Scientist: The target is an rRNA small subunit methyltransferase F RNA-binding PUA-like domain-containing protein from the DPANN group, possibly just one domain: MGSMMQSLKILNKKEIKKISALLKRQFGFEKSLGYVFLMNNKSRIFLITGAISGIDMANLRINSLGLYFGEISSSQIRLSIEGSQLIGKDSKNIIELDEKEAKEWLGGIDISKKIDSRGFVLLRHKRDFLGCGKAVDNKILNYVPKNRRLRASS

The starting design is a 90-residue minibinder: MKFILTIKKDGKTVEEKEFTSLKELLKAISKGDYGEPKTVTVKVVSDGKKDKSARLTISYEGDSLIARYENLDKKTLTKILFAFLSISPR

Predicted structure:
């Protein structure tokens, strides 16, 4: 009965180094992340802390599987909103959005913006990181997942 | 509700223990000795009906450490994983 069985890979150092190389290449992020990396069968990466004793964890109220960090596709990583927030302060390839652009972005709309950058960029409004998009010509393509989009967008 | 912890080494059961609380299960996992690769299995057995027992197995599949689970909520899964990983060899 394989359809009800689910699996998570607990990434080793070699696998984490591959993800770090993607973060460096795509976003200029070079700091070490002190988390345990989990990957599901859809190549989504989740982070949990590796420095807490088991007794402390037995008393915590945990409602989700760690921090959803991003999704691996081929030789690229697309960060979640939370993933961009985790690494954004120490990253490059950041595009500033105004308030209207940020609302459209979170609503699932591509951003029309003249940008010299190509490939994945991090999006920021004021001090808030809003995920990542792909800069192509005069557009930043939207990858905000449908279940994370604001409903009021057109 | 019962939790059955089974620890295997080289395909042989080296420990099997039953707990009536998640807290005591997590404590036992966090104090275990996993110096060598072992397979850790947790079964959750509900009173009255046993048709859908929850199960989690943590083991090496080649060089990869894999958690396989069935009928287990994410909250309980995360607690068990963290208890196991907090004492695992680096």
């Amino acid at each position: 009965m394989g359809s009800m069985m689910q699996s998570l890979k607990i990434l080793n150092k070699k696998e984490i180094k591959k993800i770090s190389a993607l973060l460096k290449r795509q976003f200029g992020f070079e700091k070490s992340l002190g988390y345990v990396f989990l990957m599901n069968n859809k190549s989504r990466i989740f982070l949990i802390t590796g420095a807490i004793s088991g007794i402390d964890m037995a008393n915590l109220r945990i409602n989700s599987l760690g921090l959803y960090f991003g999704e691996i596709s081929s030789s690229q990583i697309r960060l979640s909103i939370e993933g961009s927030q985790l690494i954004g302060k120490d990253s490059k390839n950041i595009i500033e959005l105004d308030e209207k652009e940020a609302k459209e972005w979170l609503g699932g709309i591509d951003i029309s913006k003249k940008i010299d950058s190509r490939g994945f960029v991090l999006l920021r409004h004021k001090r808030d990181f809003l995920g990542c998009g792909k800069a192509v010509d005069n557009k930043i393509l939207n990858y905000v997942p449908k279940n994370r989009r604001l409903r009021a967008s057109s | 509700m019962k939790f059955i912890l089974t620890i295997k080494k080289d395909g042989k059961t080296v420990e099997e223990k039953e707990f009536t609380s998640l807290k005591e299960l997590l404590k036992a996992i966090s104090k275990g000795d996993y110096g060598e690769p072992k397979t850790v299995t947790v079964k959750v057995v509900s009173d009255g009906k046993k048709d859908k027992s929850a199960r989690l197995t943590i083991s090496y599949e080649g060089d990869s450490l894999i958690a396989r689970y069935e009928n287990l909520d994410k909250k309980t899964l995360t607690k068990i994983l963290f208890a196991f990983l907090s004492i695992s060899p680096r």

Where do they meet?

Colleague: The binder's fifth strand pairs with target residues Q6 to I10, through backbone hydrogen bonds from L65, A67 and Y69. Its second helix lies against a largely hydrophobic surface including target I10, V36, I52 and I62. All structures and effects here are predicted, not measured.

Scientist: What does R55Q do to the binder?

Colleague: Computed binding is essentially unchanged. R55, in the fourth strand, has no lasting target contact, and glutamine only grazes target M5. We keep the starting design.

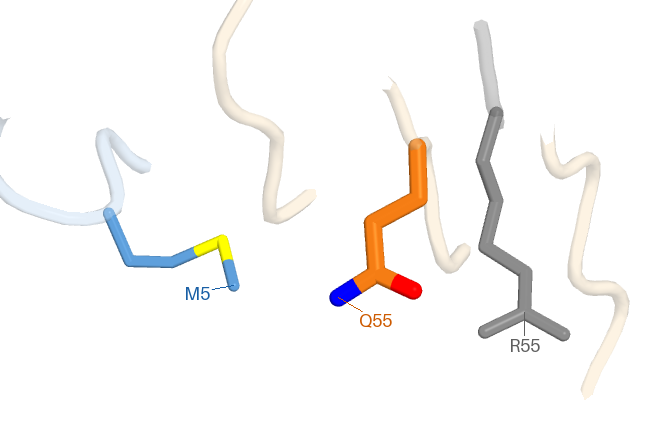
R55Q near target M5, with the old side chain gray, the new one orange and target residues blue. Here and below, any dashes link polar atoms that lie close in one sampled model; the text goes by what most predictions agree on, which may be fewer bonds.

Scientist: And R68L+S86I?

Colleague: The predicted effect is strongly negative. Originally, R68 in the pairing strand rests on target S7, and S86 in the helix brushes target I52. The variant has no reliable placement, so contacts cannot show which mutation is responsible.

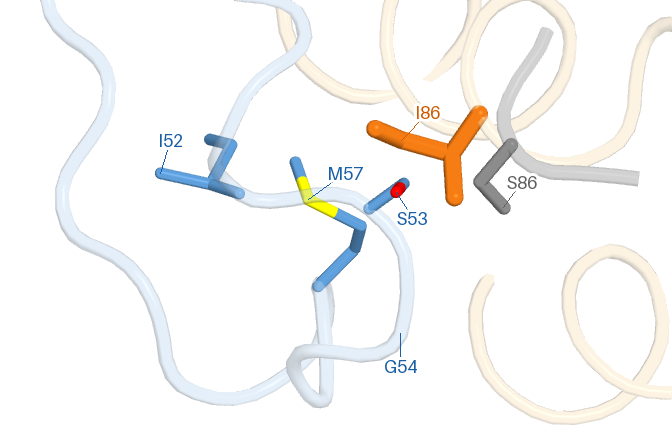
S86I with target I52, S53, G54 and M57.

Scientist: What about L77F+L81V, in the second helix?

Colleague: Predicted binding is stronger, making this the best design so far. L77 only skims target L8 and L65, whereas F77 packs against both and L38. Position 81 stays in light contact. The binder shifts, bringing A67 onto target I10, T78 onto I48 and F82 onto V36, while Y69 leaves S7. The ring may fill space that the smaller valine frees, but neither mutation can take sole credit.

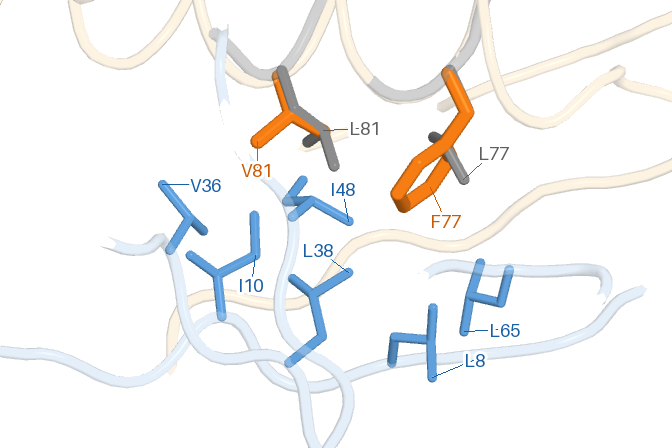
L77F+L81V with target L8, I10, V36, L38, I48 and L65, the old binder overlaid on the new pose.

Scientist: How does the binder's L65M fare on that background?

Colleague: Computed binding goes down sharply. Leucine lies against target I10 and hydrogen-bonds to it through the backbone; with methionine, no dependable complex emerges. A flexible, unbranched chain may support this pairing poorly.

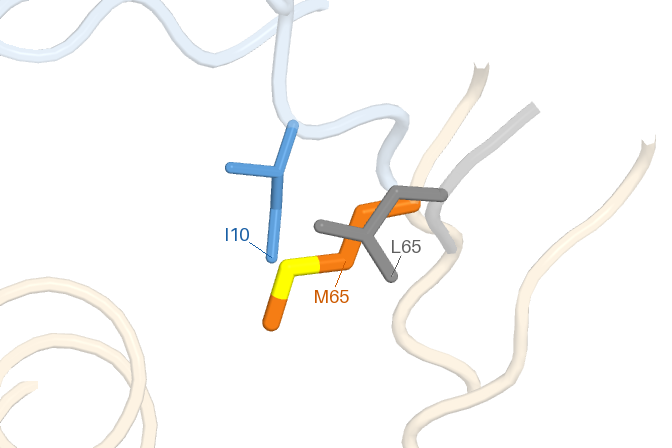
Binder L65M with target I10.

Scientist: And R68Q?

Colleague: It is predicted to be highly damaging. R68 lies along target M5 and S7, while glutamine leaves the binder's position uncertain. Since the variant with leucine here also suffers, arginine's reach or charge may matter.

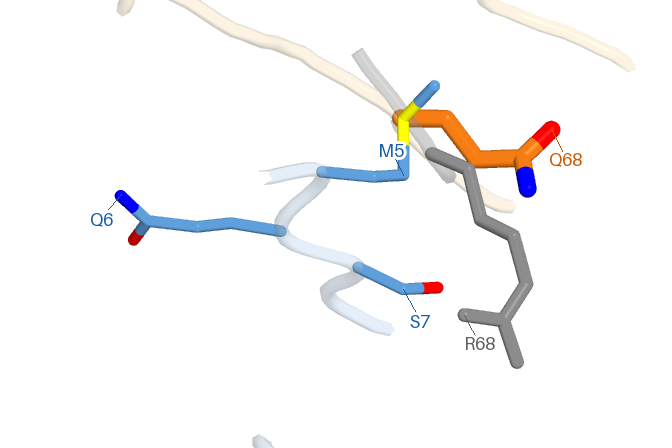
R68Q with target M5, Q6 and S7.

Scientist: What happens with the binder's L65F+A67V?

Colleague: Predicted binding is much weaker, with no trustworthy arrangement. Both original residues touch target I10 and make strand-pairing hydrogen bonds. Extra bulk might crowd that junction, though either mutation could be the cause.

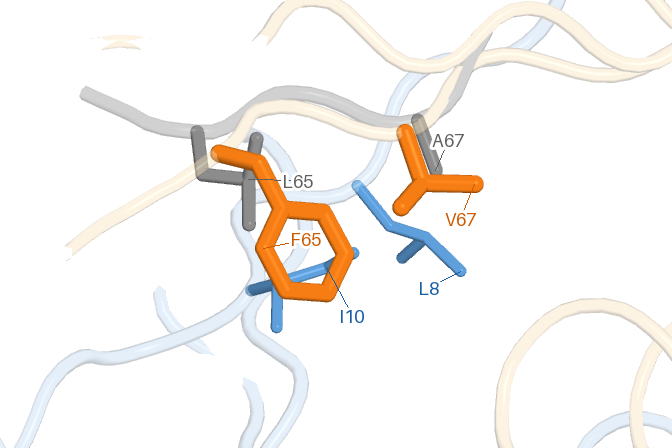
Binder L65F+A67V with target L8 and I10, the variant overlaid on the earlier pose.

Scientist: Back in the helix, L85F?

Colleague: The predicted effect is negative. Phenylalanine meets target I10 and V36 just as leucine does, but Y69 loses target L8 and F82 loses V36. The ring seems to disturb packing elsewhere without adding partners.

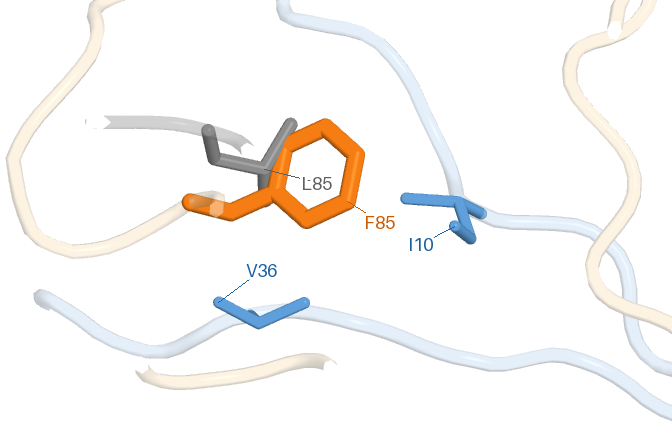
L85F with target I10 and V36.

Scientist: And F82V?

Colleague: That is predicted to be tolerated, with no clear gain, so F82 stays. Its ring covers target V36, I48, T49 and G50, while valine retains only G50. The contacts don't explain why that loss costs so little.

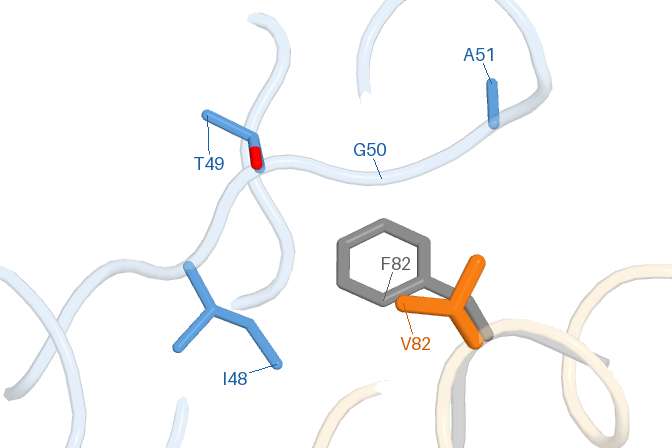
F82V with target I48, T49, G50 and A51, the old binder overlaid on the new pose.

Scientist: What does F77M do?

Colleague: Computed binding goes down steeply. Methionine keeps target L8 but lets go of L38 and L65. The binder shifts, and despite new helix contacts, A67, Y69 and T78 lose their packing on target I10, L8 and I48, respectively. The rigid ring probably anchors the helix among the target's leucines.

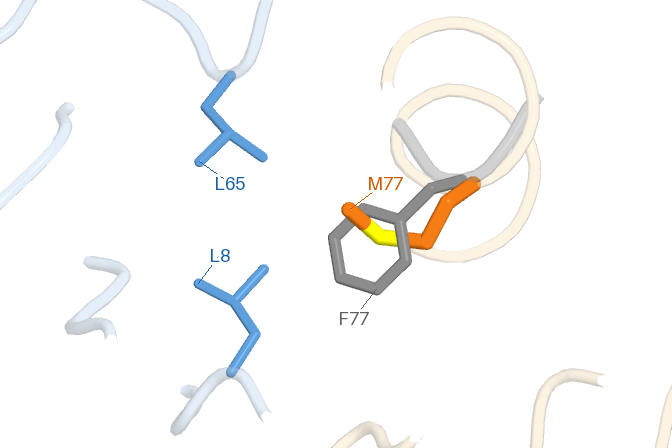
F77M with target L8 and L65, the old binder overlaid on the new pose.

Scientist: How about Y69F, in the pairing strand?

Colleague: It is predicted to be advantageous and becomes the best design so far. A hydrogen bond to target Q6 disappears, but the backbone one remains, as does packing on Q6 and L8. The ring adds target L65, and V81 settles against I10. Removing the hydroxyl plausibly suits these nonpolar neighbours.

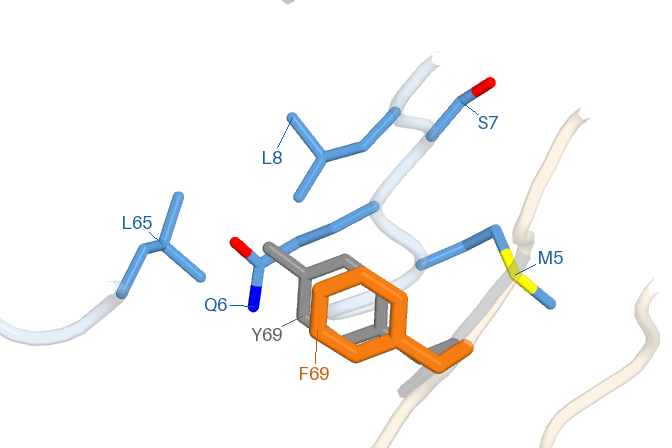
Y69F with target M5, Q6, S7, L8 and L65.

Scientist: Then T78V+L85F?

Colleague: Predicted binding is weaker. V78 keeps threonine's contact with target I48 and adds L65, while position 85 keeps its partners. F77 and V81 gain some packing, but F69 loses target L8 and L65, and V81 loses I10. L85F is unfavorable alone, so T78V's own effect is unclear.

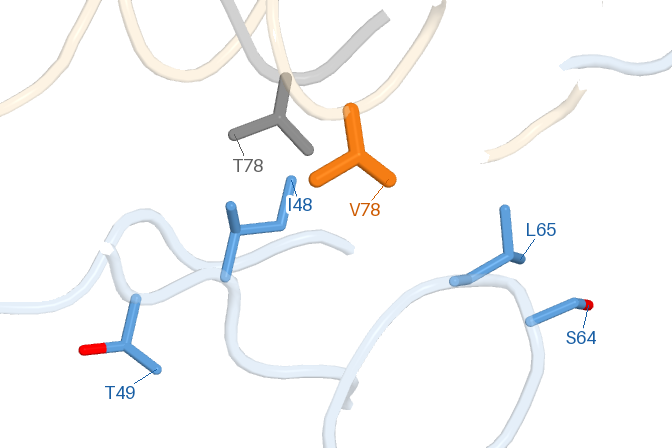
T78V with target I48, T49, S64 and L65.

Scientist: And the binder's L65V?

Colleague: Computed binding goes down. Valine preserves both the backbone hydrogen bond and the packing with target I10, so the contacts offer no explanation. Given the methionine result, leucine's particular shape may count for more than hydrophobicity alone.

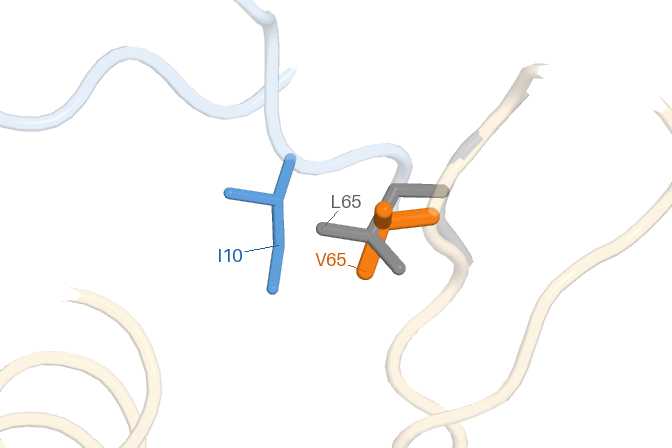
Binder L65V with target I10.

Scientist: What about I58D, in the fourth strand?

Colleague: The predicted effect is severely negative, and no credible complex forms. I58 makes only glancing contact with target I10. Aspartate may bury a charge there or unsettle the binder's own sheet.

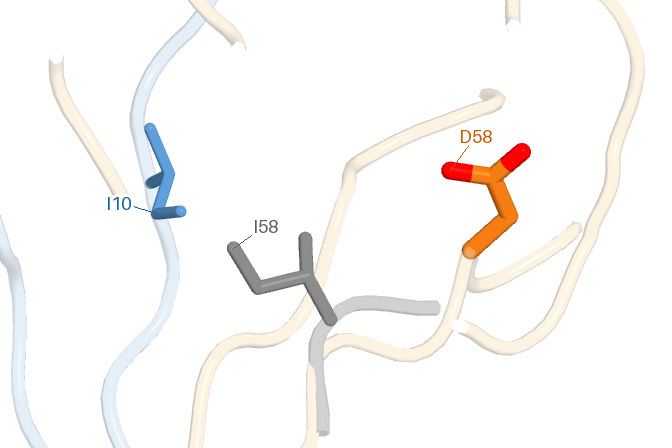
I58D with target I10, the variant overlaid on the earlier pose.

Scientist: And I66F?

Colleague: Predicted binding is about the same, so isoleucine stays. Either side chain leans on target K9, presumably along its hydrocarbon stretch. Binder S64 loses K9 and V81 loses target I10, at little apparent cost.

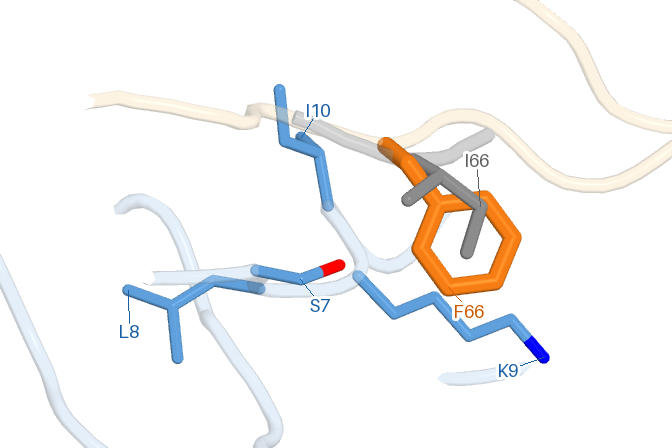
I66F with target S7, L8, K9 and I10.

Scientist: What comes of E70G+K74P?

Colleague: Computed binding goes up, and both mutations are kept. E70 packs on target M5, whereas glycine just brushes M4 and M5. K74 hydrogen-bonds to the backbone of target N63 and touches S64 and L65; proline keeps only L65, which F77 now also engages. Glycine might ease the turn and proline steady the helix's start, but their contributions cannot be separated.

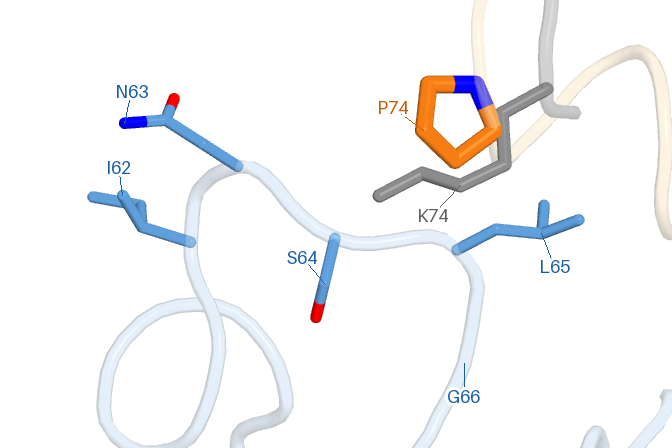
K74P with target I62, N63, S64, L65 and G66.

Scientist: Which design is best overall?

Colleague: The one carrying Y69F+E70G+K74P+L77F+L81V, with a confidently modelled interface and much stronger predicted binding than the start: MKFILTIKKDGKTVEEKEFTSLKELLKAISKGDYGEPKTVTVKVVSDGKKDKSARLTISYEGDSLIARFGNLDPKTFTKIVFAFLSISPR

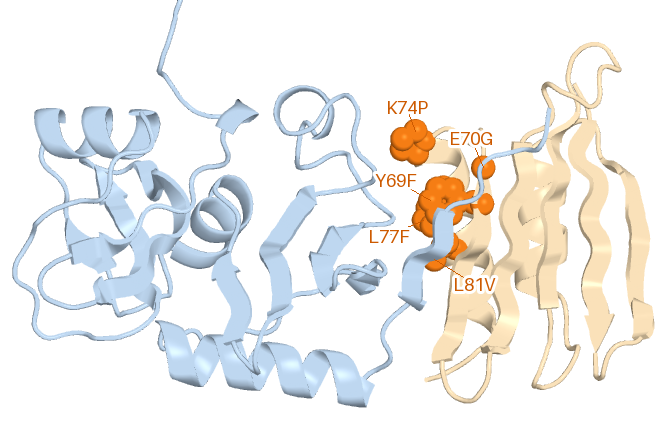
The final complex, target pale blue and binder pale orange, with side chains that differ from the start as orange spheres.

Scientist: So what does this target want?

Colleague: The predictions favor a strand paired with target Q6, L8 and I10, backed by a hydrophobic helix. In the binder's strand, that means leucine at 65, arginine at 68 and phenylalanine at 69, and probably a small residue at 67. The helix does best with phenylalanine at 77, against target L38 and L65, and leucine at 85, against I10 and V36. V81, G70 and P74 are supported only as parts of paired mutations. Positions 55, 66 and 82 accept the alternatives tried. Avoid aspartate at 58, methionine or valine at 65, glutamine at 68, methionine at 77 and phenylalanine at 85.